Interviewer: The surface in question lies on a minor capsid protein, and our sequence may be just one domain of it. The binder covers mostly strands, bordered by loops and a stretch of helix. Small residues sit there beside large aromatic ones, with some positive charge nearby. The binder is a 79-residue, four-helix miniprotein. Here are the two chains.

Target: MVVKQTRQTQTDIVKALIRFLQQSVDFYAGADIGDFRKSGNRIAFDLRATDKRKRYFNGNVRQWFSLKVYAKSTDWNVAVNFLDSVSAAIDDASRGNVVSEDHRFSFISATPTGAVAYAGTMTDDGQNYVIWNVPFELQVQIIK

Starting binder: MTLEELREKFMNGGGDPFKEFRKQMKEKAKKGDKKVVEKVLKHTKKILKVYDEPKDEEQERQKKAYEKFKKDLEELLSQ

In silico complex, binder last:
């Protein structure tokens, strides 16, 4: 059986990471997966598989992902403080606390690959929002 | 606008990605609230350390955009 990186598996990884982060980080707005799904203040987690992977005899796959966490806010301090908090909390992410409910993956690590940085401005419902982001590399074992 | 459109706009040099943010910083400086501008400058310097050794032309272009923004913030603080 081929282990697929389906949209559902990637979504489940992000959901598990969000549950972990919400234990110690105050989410000032709702969190979306992939893109902003609503107007106003929002948070978005954009997870993309990279070309880096290792295959094991038992069919498990070690997969490296690129994660970008975006913070959209009318107040840049709110966005930056949130992303700083995410960066601090995500350093503790591991298989023991980022849990796969149906055992389809085992979380290994999340490592920052850049600083909290300005990403642009959006106008939404007549208001201007600043967008900041922070990038990470995730290492996840995908289980057959 | 989608995140993909935002990312392409910032990375591929379409327009000035800092235009609106620079405008906000000018307004804060005019009102005498230079502490906000100083905080943004501090973060901009942090970003530039990440781009200290750019790997390709796109990272070099991003580095130049942030360097320009840093310079603009420094000018606002000197007024």
């Amino acid at each position: 059986m081929v282990v697929k990186q389906t949209r559902q598996t990637q979504t489940d990884i992000v959901k598990a990471l969000i549950r972990f982060l919400q234990q110690s980080v105050d989410f000032y707005a709702g969190a979306d997966i992939g893109d902003f799904r609503k107007s106003g203040n929002r948070i978005a987690f954009d997870l993309r598989a990279t070309d880096k992977r290792k295959r094991y005899f038992n069919g498990n796959v070690r997969q490296w992902f690129s994660l970008k966490v975006y913070a959209k806010s009318t107040d840049w301090n709110v966005a930056v403080n949130f992303l700083d908090s995410v960066s601090a909390a995500i350093d503790d992410a591991s298989r023991g606390n980022v849990v796969s409910e149906d055992h389809r993956f085992s979380f290994i690590s999340a490592t920052p690959t850049g600083a909290v940085a300005y990403a642009g401005t959006m106008t939404d419902d007549g208001q201007n929002y600043v967008i900041w982001n922070v990038p990470f590399e995730l290492q996840v074992q995908i289980i057959k | 606008m989608t995140l993909e459109e935002l990312r392409e706009k910032f990375m591929n040099g379409g327009g000035d990605p800092f235009k609106e943010f620079r405008k906000q910083m000018k307004e804060k400086a005019k009102k005498g609230d230079k502490k906000v501008v100083e905080k943004v400058l501090k973060h901009t310097k942090k970003i530039l350390k990440v781009y200290d050794e750019p790997k390709d032309e796109e990272q070099e272009r991003q580095k130049k955009a942030y360097e320009k923004f840093k310079k603009d913030l420094e000018e606002l603080l000197s007024q």

What kind of evidence do we have?

Designer: Everything here is computed: the structures are models, and each outcome reflects a predicted interface score, not a measured affinity. Whether any of these designs really binds is unknown. Each round is compared with the running best, which at first is the starting design. The model finds no reliable placement for that one on the target.

Interviewer: Round one is E20H, in the binder's second helix. What does trading a negative charge for an imidazole ring do?

Designer: Predicted binding is reduced, so E20 stays. Neither version has a dependable pose, so there are no contacts to explain the result.

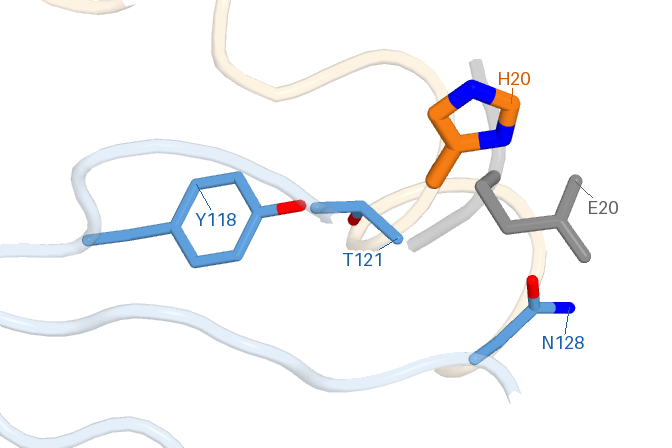
Close-up of E20H, with the old side chain gray, the new one orange, and the target's Y118, T121 and N128 blue. These views use one predicted model apiece and draw its polar contacts as dashes; the text counts only contacts that most of the models share.

Interviewer: Next is M1F, at the loop that begins the binder. Does a flexible side chain or an aromatic ring do better there?

Designer: The predicted effect is negative, and M1 is kept. Again the model cannot place either version with any certainty, so the cause stays open.

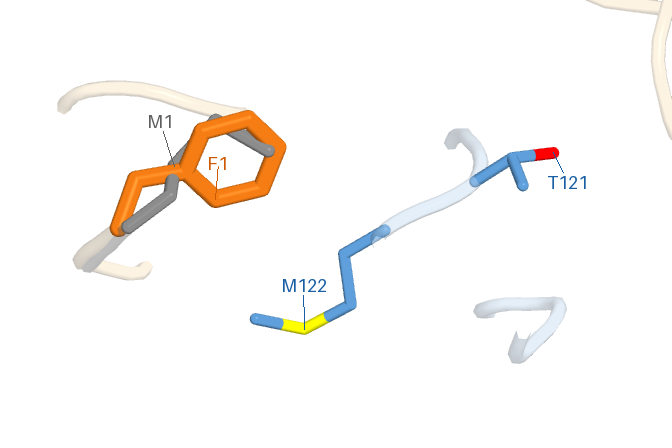
Close-up of M1F beside the target's T121 and M122.

Interviewer: Round three changes two leucines in the first helix, L3K+L6A. One becomes charged, the other small. How does the pair fare?

Designer: Predicted binding is reduced, and both leucines remain. With no trustworthy pose on either side, I can only infer that losing greasy surface from this helix may hurt. The round doesn't say which substitution matters more.

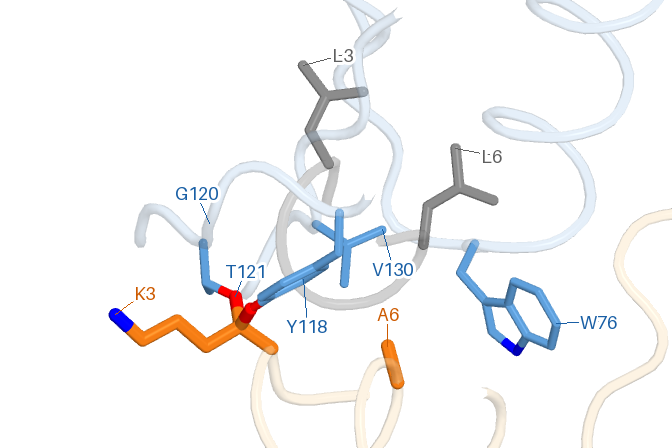
Close-up of L3K+L6A, the old binder laid onto the new pose, with the target's W76, Y118, G120, T121 and V130.

Interviewer: Now the fourth helix, with Q62Y. A flexible polar chain gives way to an aromatic ring with a hydroxyl. What follows?

Designer: Predicted binding is greatly improved, and Y62 enters the running best. The model now settles on a pose in which Y62 lies against the target's A117 and its side chain hydrogen-bonds to the backbone of the target's Y118. A likely reason is that tyrosine offers both a broad ring and a polar group, which suits a small residue next to an exposed backbone.

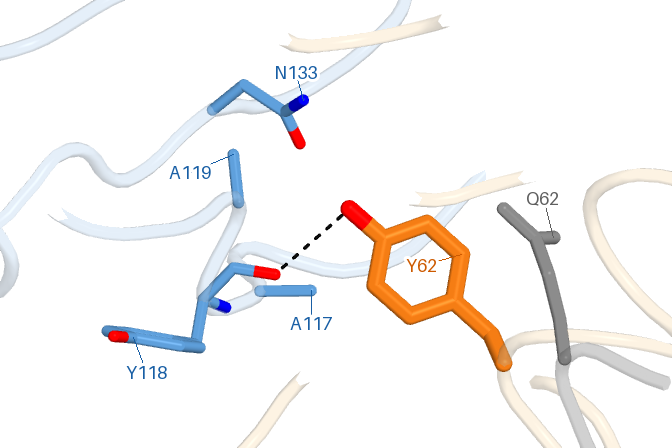
Close-up of Q62Y with the target's A117, Y118, A119 and N133.

Interviewer: Round five combines P54D, in a loop, with Y62Q and Y66F in the fourth helix. What does the trio do?

Designer: It sharply reduces predicted binding, and the reliable pose disappears. The running best is unchanged. In it, P54 has no lasting contact with the target, Y62 has the contacts just described, and Y66 also hydrogen-bonds to the backbone of the target's Y118. Y62Q simply reverses round four, so it probably accounts for much of the loss. P54D and Y66F can't be judged separately here.

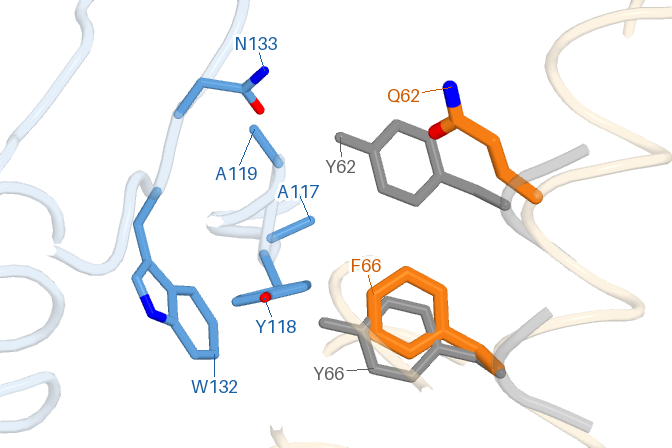
Close-up of Y62Q+Y66F, the variant laid onto the earlier design's pose, with the target's A117, Y118, A119, W132 and N133.

Interviewer: Two methionines come next, F18M+Q24M, both in the second helix. Is that a gain or a loss?

Designer: Predicted binding is improved, and both join the running best. M18 still rests on the target's Y118, as F18 did, while M24 just reaches V130, where Q24 had no stable partner. Elsewhere, the binder's L6, F10 and F21 gain contacts with the target's G120, A119 and W76, though Y62 loses its hydrogen bond to the backbone of Y118. Methionine's flexibility may help the helix settle, but the two substitutions arrive together and can't be ranked.

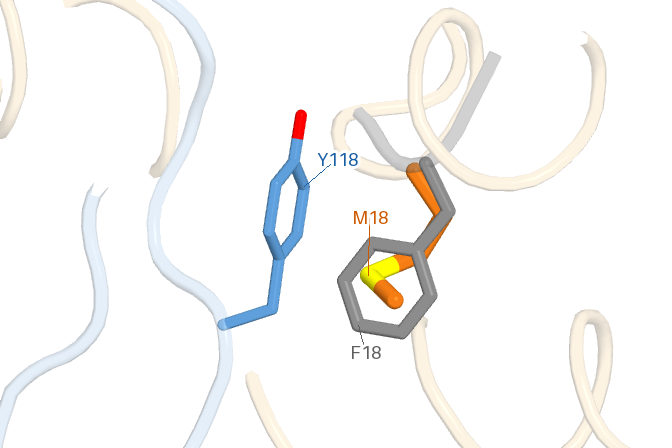
Close-up of F18M against the target's Y118.

Interviewer: Round seven is a single substitution, F21L, also in helix two. Is any greasy side chain good enough at that position?

Designer: Not according to the model: predicted binding is reduced, and F21 stays. The phenylalanine touches the target's W76, Y118 and W132, whereas L21 keeps only Y118. H43 gains contact with the target's V116, which doesn't make up for it. Leucine is smaller and has no ring, so it probably covers less of this aromatic patch.

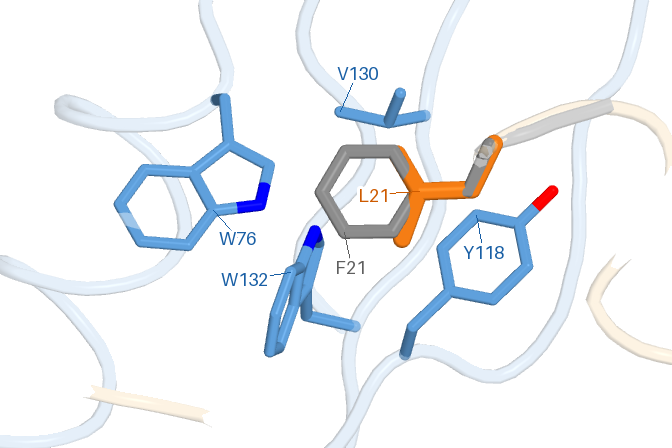
Close-up of F21L with the target's W76, Y118, V130 and W132.

Interviewer: What about V40M, which puts a longer side chain on the third helix?

Designer: Predicted binding is unchanged, so V40 remains in the running best. V40 sits against the target's W76; M40 does too and also reaches W132, while V36 gains W76. The extra length plausibly explains the extra reach, but the contacts don't show why it brings no benefit.

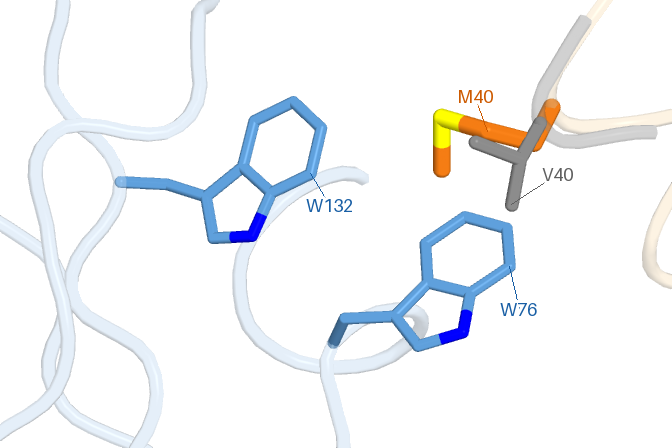
Close-up of V40M with the target's W76 and W132.

Interviewer: Round nine returns to two positions we've met, with F21K+Y62H. What happens when both change?

Designer: Predicted binding is sharply reduced, with no reliable pose left. Both original residues stay. F21 had been covering W76, Y118 and W132, and Y62 had been resting on A117 and hydrogen-bonding to N133, all on the target. Lysine swaps an aromatic ring for a charged chain, a doubtful trade on such a greasy patch. How much Y62H adds is unknown.

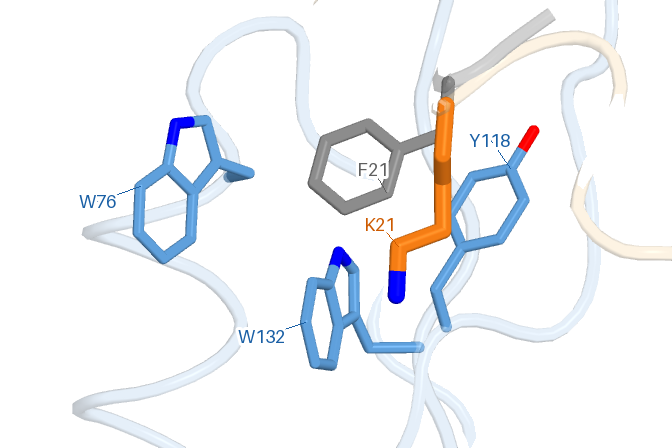
Close-up of F21K, the variant laid onto the earlier design's pose, with the target's W76, Y118 and W132.

Interviewer: Then M18F+F21L+E60K, the first two in helix two and the last in helix four. Where does that land?

Designer: The predicted effect is strongly negative, and nothing is carried forward. F18 still touches the target's Y118, L21 again keeps only Y118, and residue 60 has no steady contact either way. F10 loses A119 and Y66 loses A117, although Y62 regains its hydrogen bond to the backbone of Y118. F21L is already unfavorable alone, so it likely contributes; the rest can't be divided between M18F and E60K.

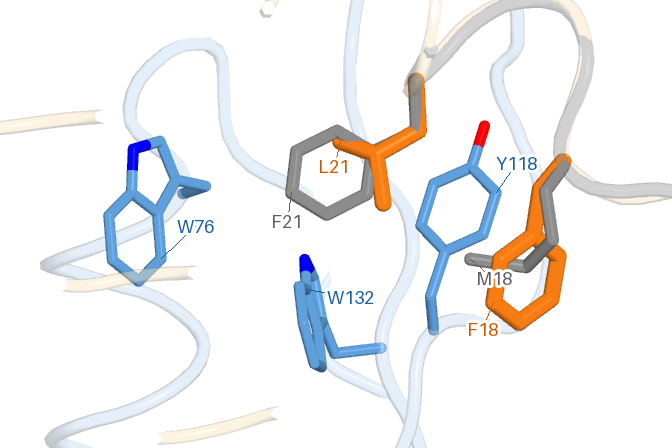
Close-up of M18F+F21L with the target's W76, Y118 and W132.

Interviewer: Round eleven pairs V40M with H43Q, one turn further along helix three. Does the second substitution tip the balance?

Designer: No, predicted binding is unchanged and the running best stands. Q43 does what H43 did, with a side-chain hydrogen bond to the backbone of the target's V116 and contact with W132. M40 again touches both W76 and W132. F21 adds V130, and R7 gains a salt bridge with the target's D46 and a hydrogen bond to Y70. Glutamine is also polar, which may be why it can stand in for histidine.

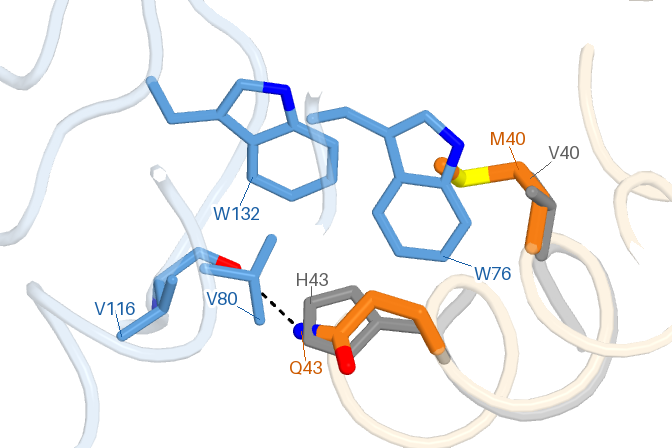
Close-up of V40M+H43Q with the target's W76, V80, V116 and W132.

Interviewer: Next, R7P in the first helix together with Y51E in the third. How does the model take it?

Designer: Badly: predicted binding is sharply reduced and the dependable pose is lost, so both substitutions are dropped. R7 sits near the target's R48 and K68, which carry the same charge. Y51 lies on G114 and A115 and hydrogen-bonds to the backbone of A115. Proline tends to disturb helices and glutamate lacks the ring, so either could be responsible.

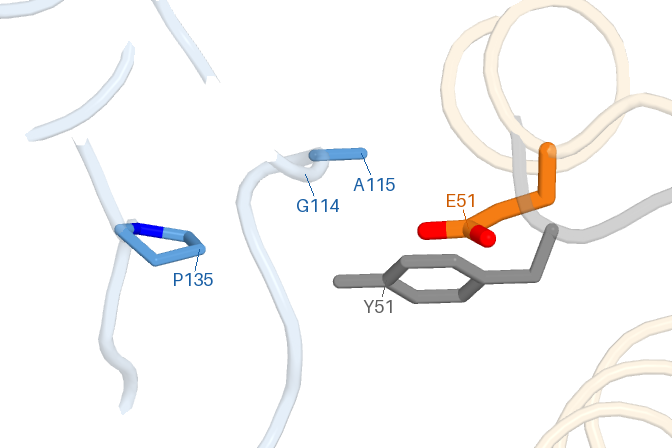
Close-up of Y51E with the target's G114, A115 and P135.

Interviewer: Round thirteen is T2S+M18F+Y66F, touching the opening loop, helix two and helix four. What's the verdict?

Designer: Predicted binding is sharply reduced, and the running best keeps all three original residues. S2 grazes the target's D35 and M122 just as T2 did, and F18 still meets Y118. F66 keeps A117 and now leans on Y118, but the hydrogen bond to that residue's backbone is gone, as phenylalanine has no hydroxyl. K39 also loses a hydrogen bond to N77. The missing hydroxyl is a reasonable suspect, though not an isolated one.

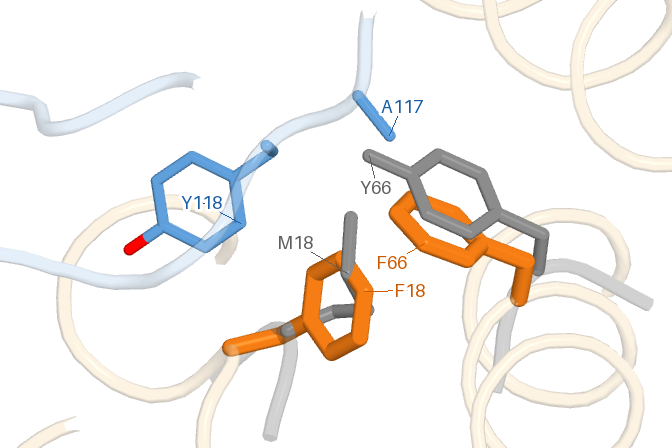
Close-up of M18F+Y66F with the target's A117 and Y118.

Interviewer: R7 sits near positive charge on the target. So what does R7E do on its own?

Designer: Predicted binding is reduced, and R7 stays, even though E7 forms a salt bridge with the target's K68. At the same time, the binder's E4 loses its salt bridge with R48. One pairing may simply be replacing another, but that alone doesn't explain a net loss.

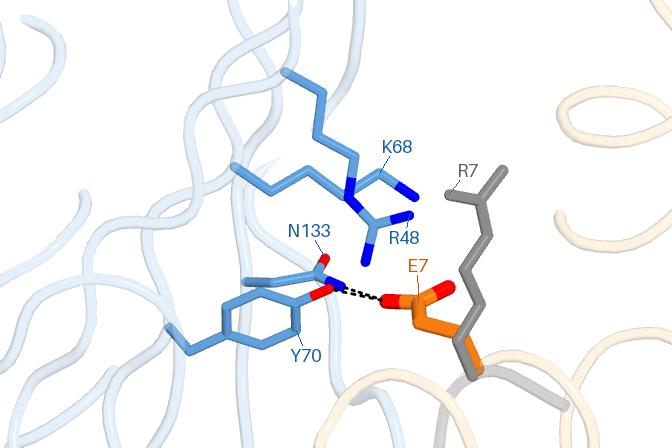
Close-up of R7E with the target's R48, K68, Y70 and N133.

Interviewer: Round fifteen is E4L+F10Y in helix one, plus M18Y in helix two. What comes of it?

Designer: Predicted binding falls sharply, and no reliable pose survives. All three are discarded. Before the change, E4 pairs with the target's R48, F10 rests on A119 and M18 on Y118. Leucine can't form a salt bridge, which may be part of the problem, but the three effects can't be separated.

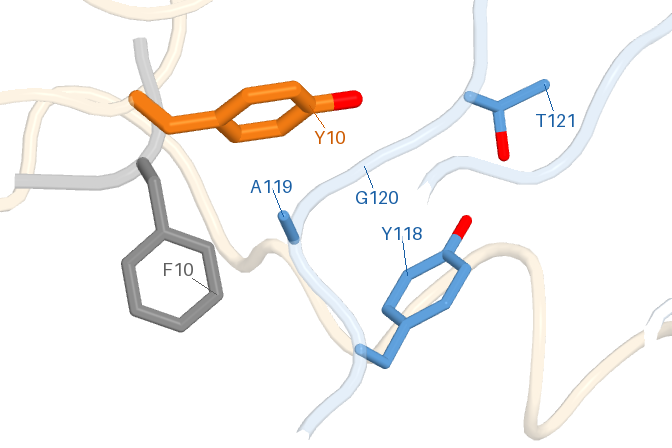
Close-up of F10Y with the target's Y118, A119, G120 and T121.

Interviewer: The last round is V40M+H43Q+I47V, all in helix three. It repeats an earlier pair and trims an isoleucine. Does that matter?

Designer: It does: predicted binding is improved, and all three enter the running best. V47 keeps I47's contacts with the target's A115 and A117, while M40 and Q43 behave as in round eleven. F21 gains V130, V36 gains W76, and Y62 regains its hydrogen bond to the backbone of Y118. The pair alone changed nothing, so the gain appears once I47V is added. A slimmer side chain may fit more easily beside those alanines, but I47V is never tried alone.

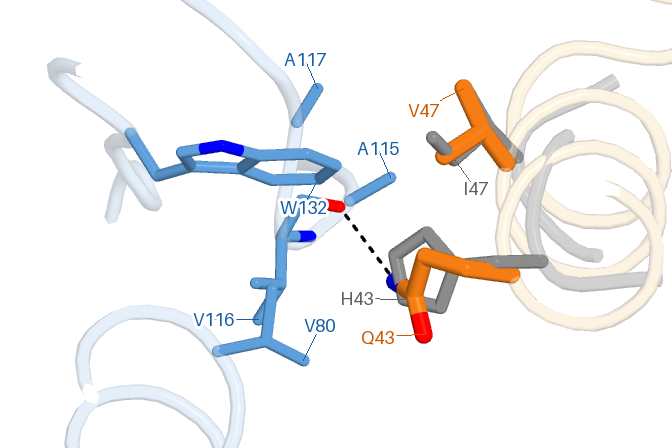
Close-up of H43Q+I47V with the target's V80, A115, V116, A117 and W132.

Interviewer: So which design finishes on top?

Designer: The one from this last round. It differs from the start by F18M, Q24M, V40M, H43Q, I47V and Q62Y, and its predicted binding is greatly improved over the starting design.

Final binder: MTLEELREKFMNGGGDPMKEFRKMMKEKAKKGDKKVVEKMLKQTKKVLKVYDEPKDEEQERYKKAYEKFKKDLEELLSQ

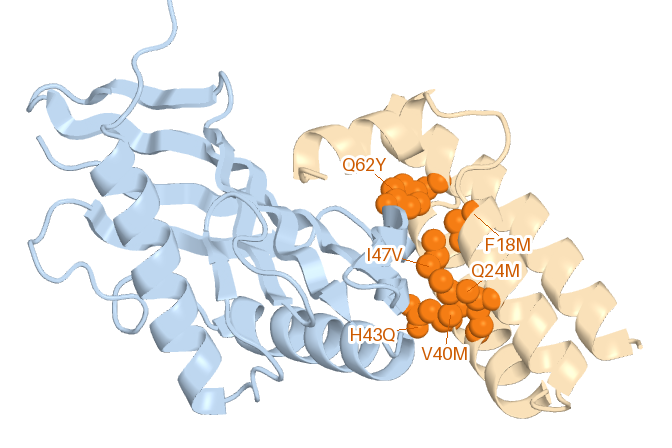
The whole final complex, target pale blue and binder pale orange, with the side chains that differ from the start as orange spheres.

Interviewer: What, then, does this target want from a binder?

Designer: The predictions favor an aromatic residue at 21, where F21 covers the target's W76, Y118, V130 and W132; leucine is worse there, and lysine appears only in a failing pair. They favor tyrosine at 62, against A117 and within hydrogen-bonding reach of the Y118 backbone and N133. Tyrosines at 66 and 51 also combine ring contact with a hydrogen bond to target backbone, and replacing either coincides with a large loss, though never in isolation.

Around these, small or flexible greasy side chains do well. V47 suits A115 and A117, and L6 lies along A119, G120 and I131. At 18, methionine is the safer choice, since phenylalanine and tyrosine return only in losing combinations. At 40, valine and methionine look interchangeable, and at 43 a polar residue can reach the V116 backbone.

Near the target's R48 and K68, the acids E4 and E58 form salt bridges. Yet R7E is unfavorable, so adding negative charge isn't a dependable rule. What the predictions advise against is shrinking or charging the aromatic contact at 21, giving up the tyrosine at 62, and, more tentatively, placing proline in the first helix.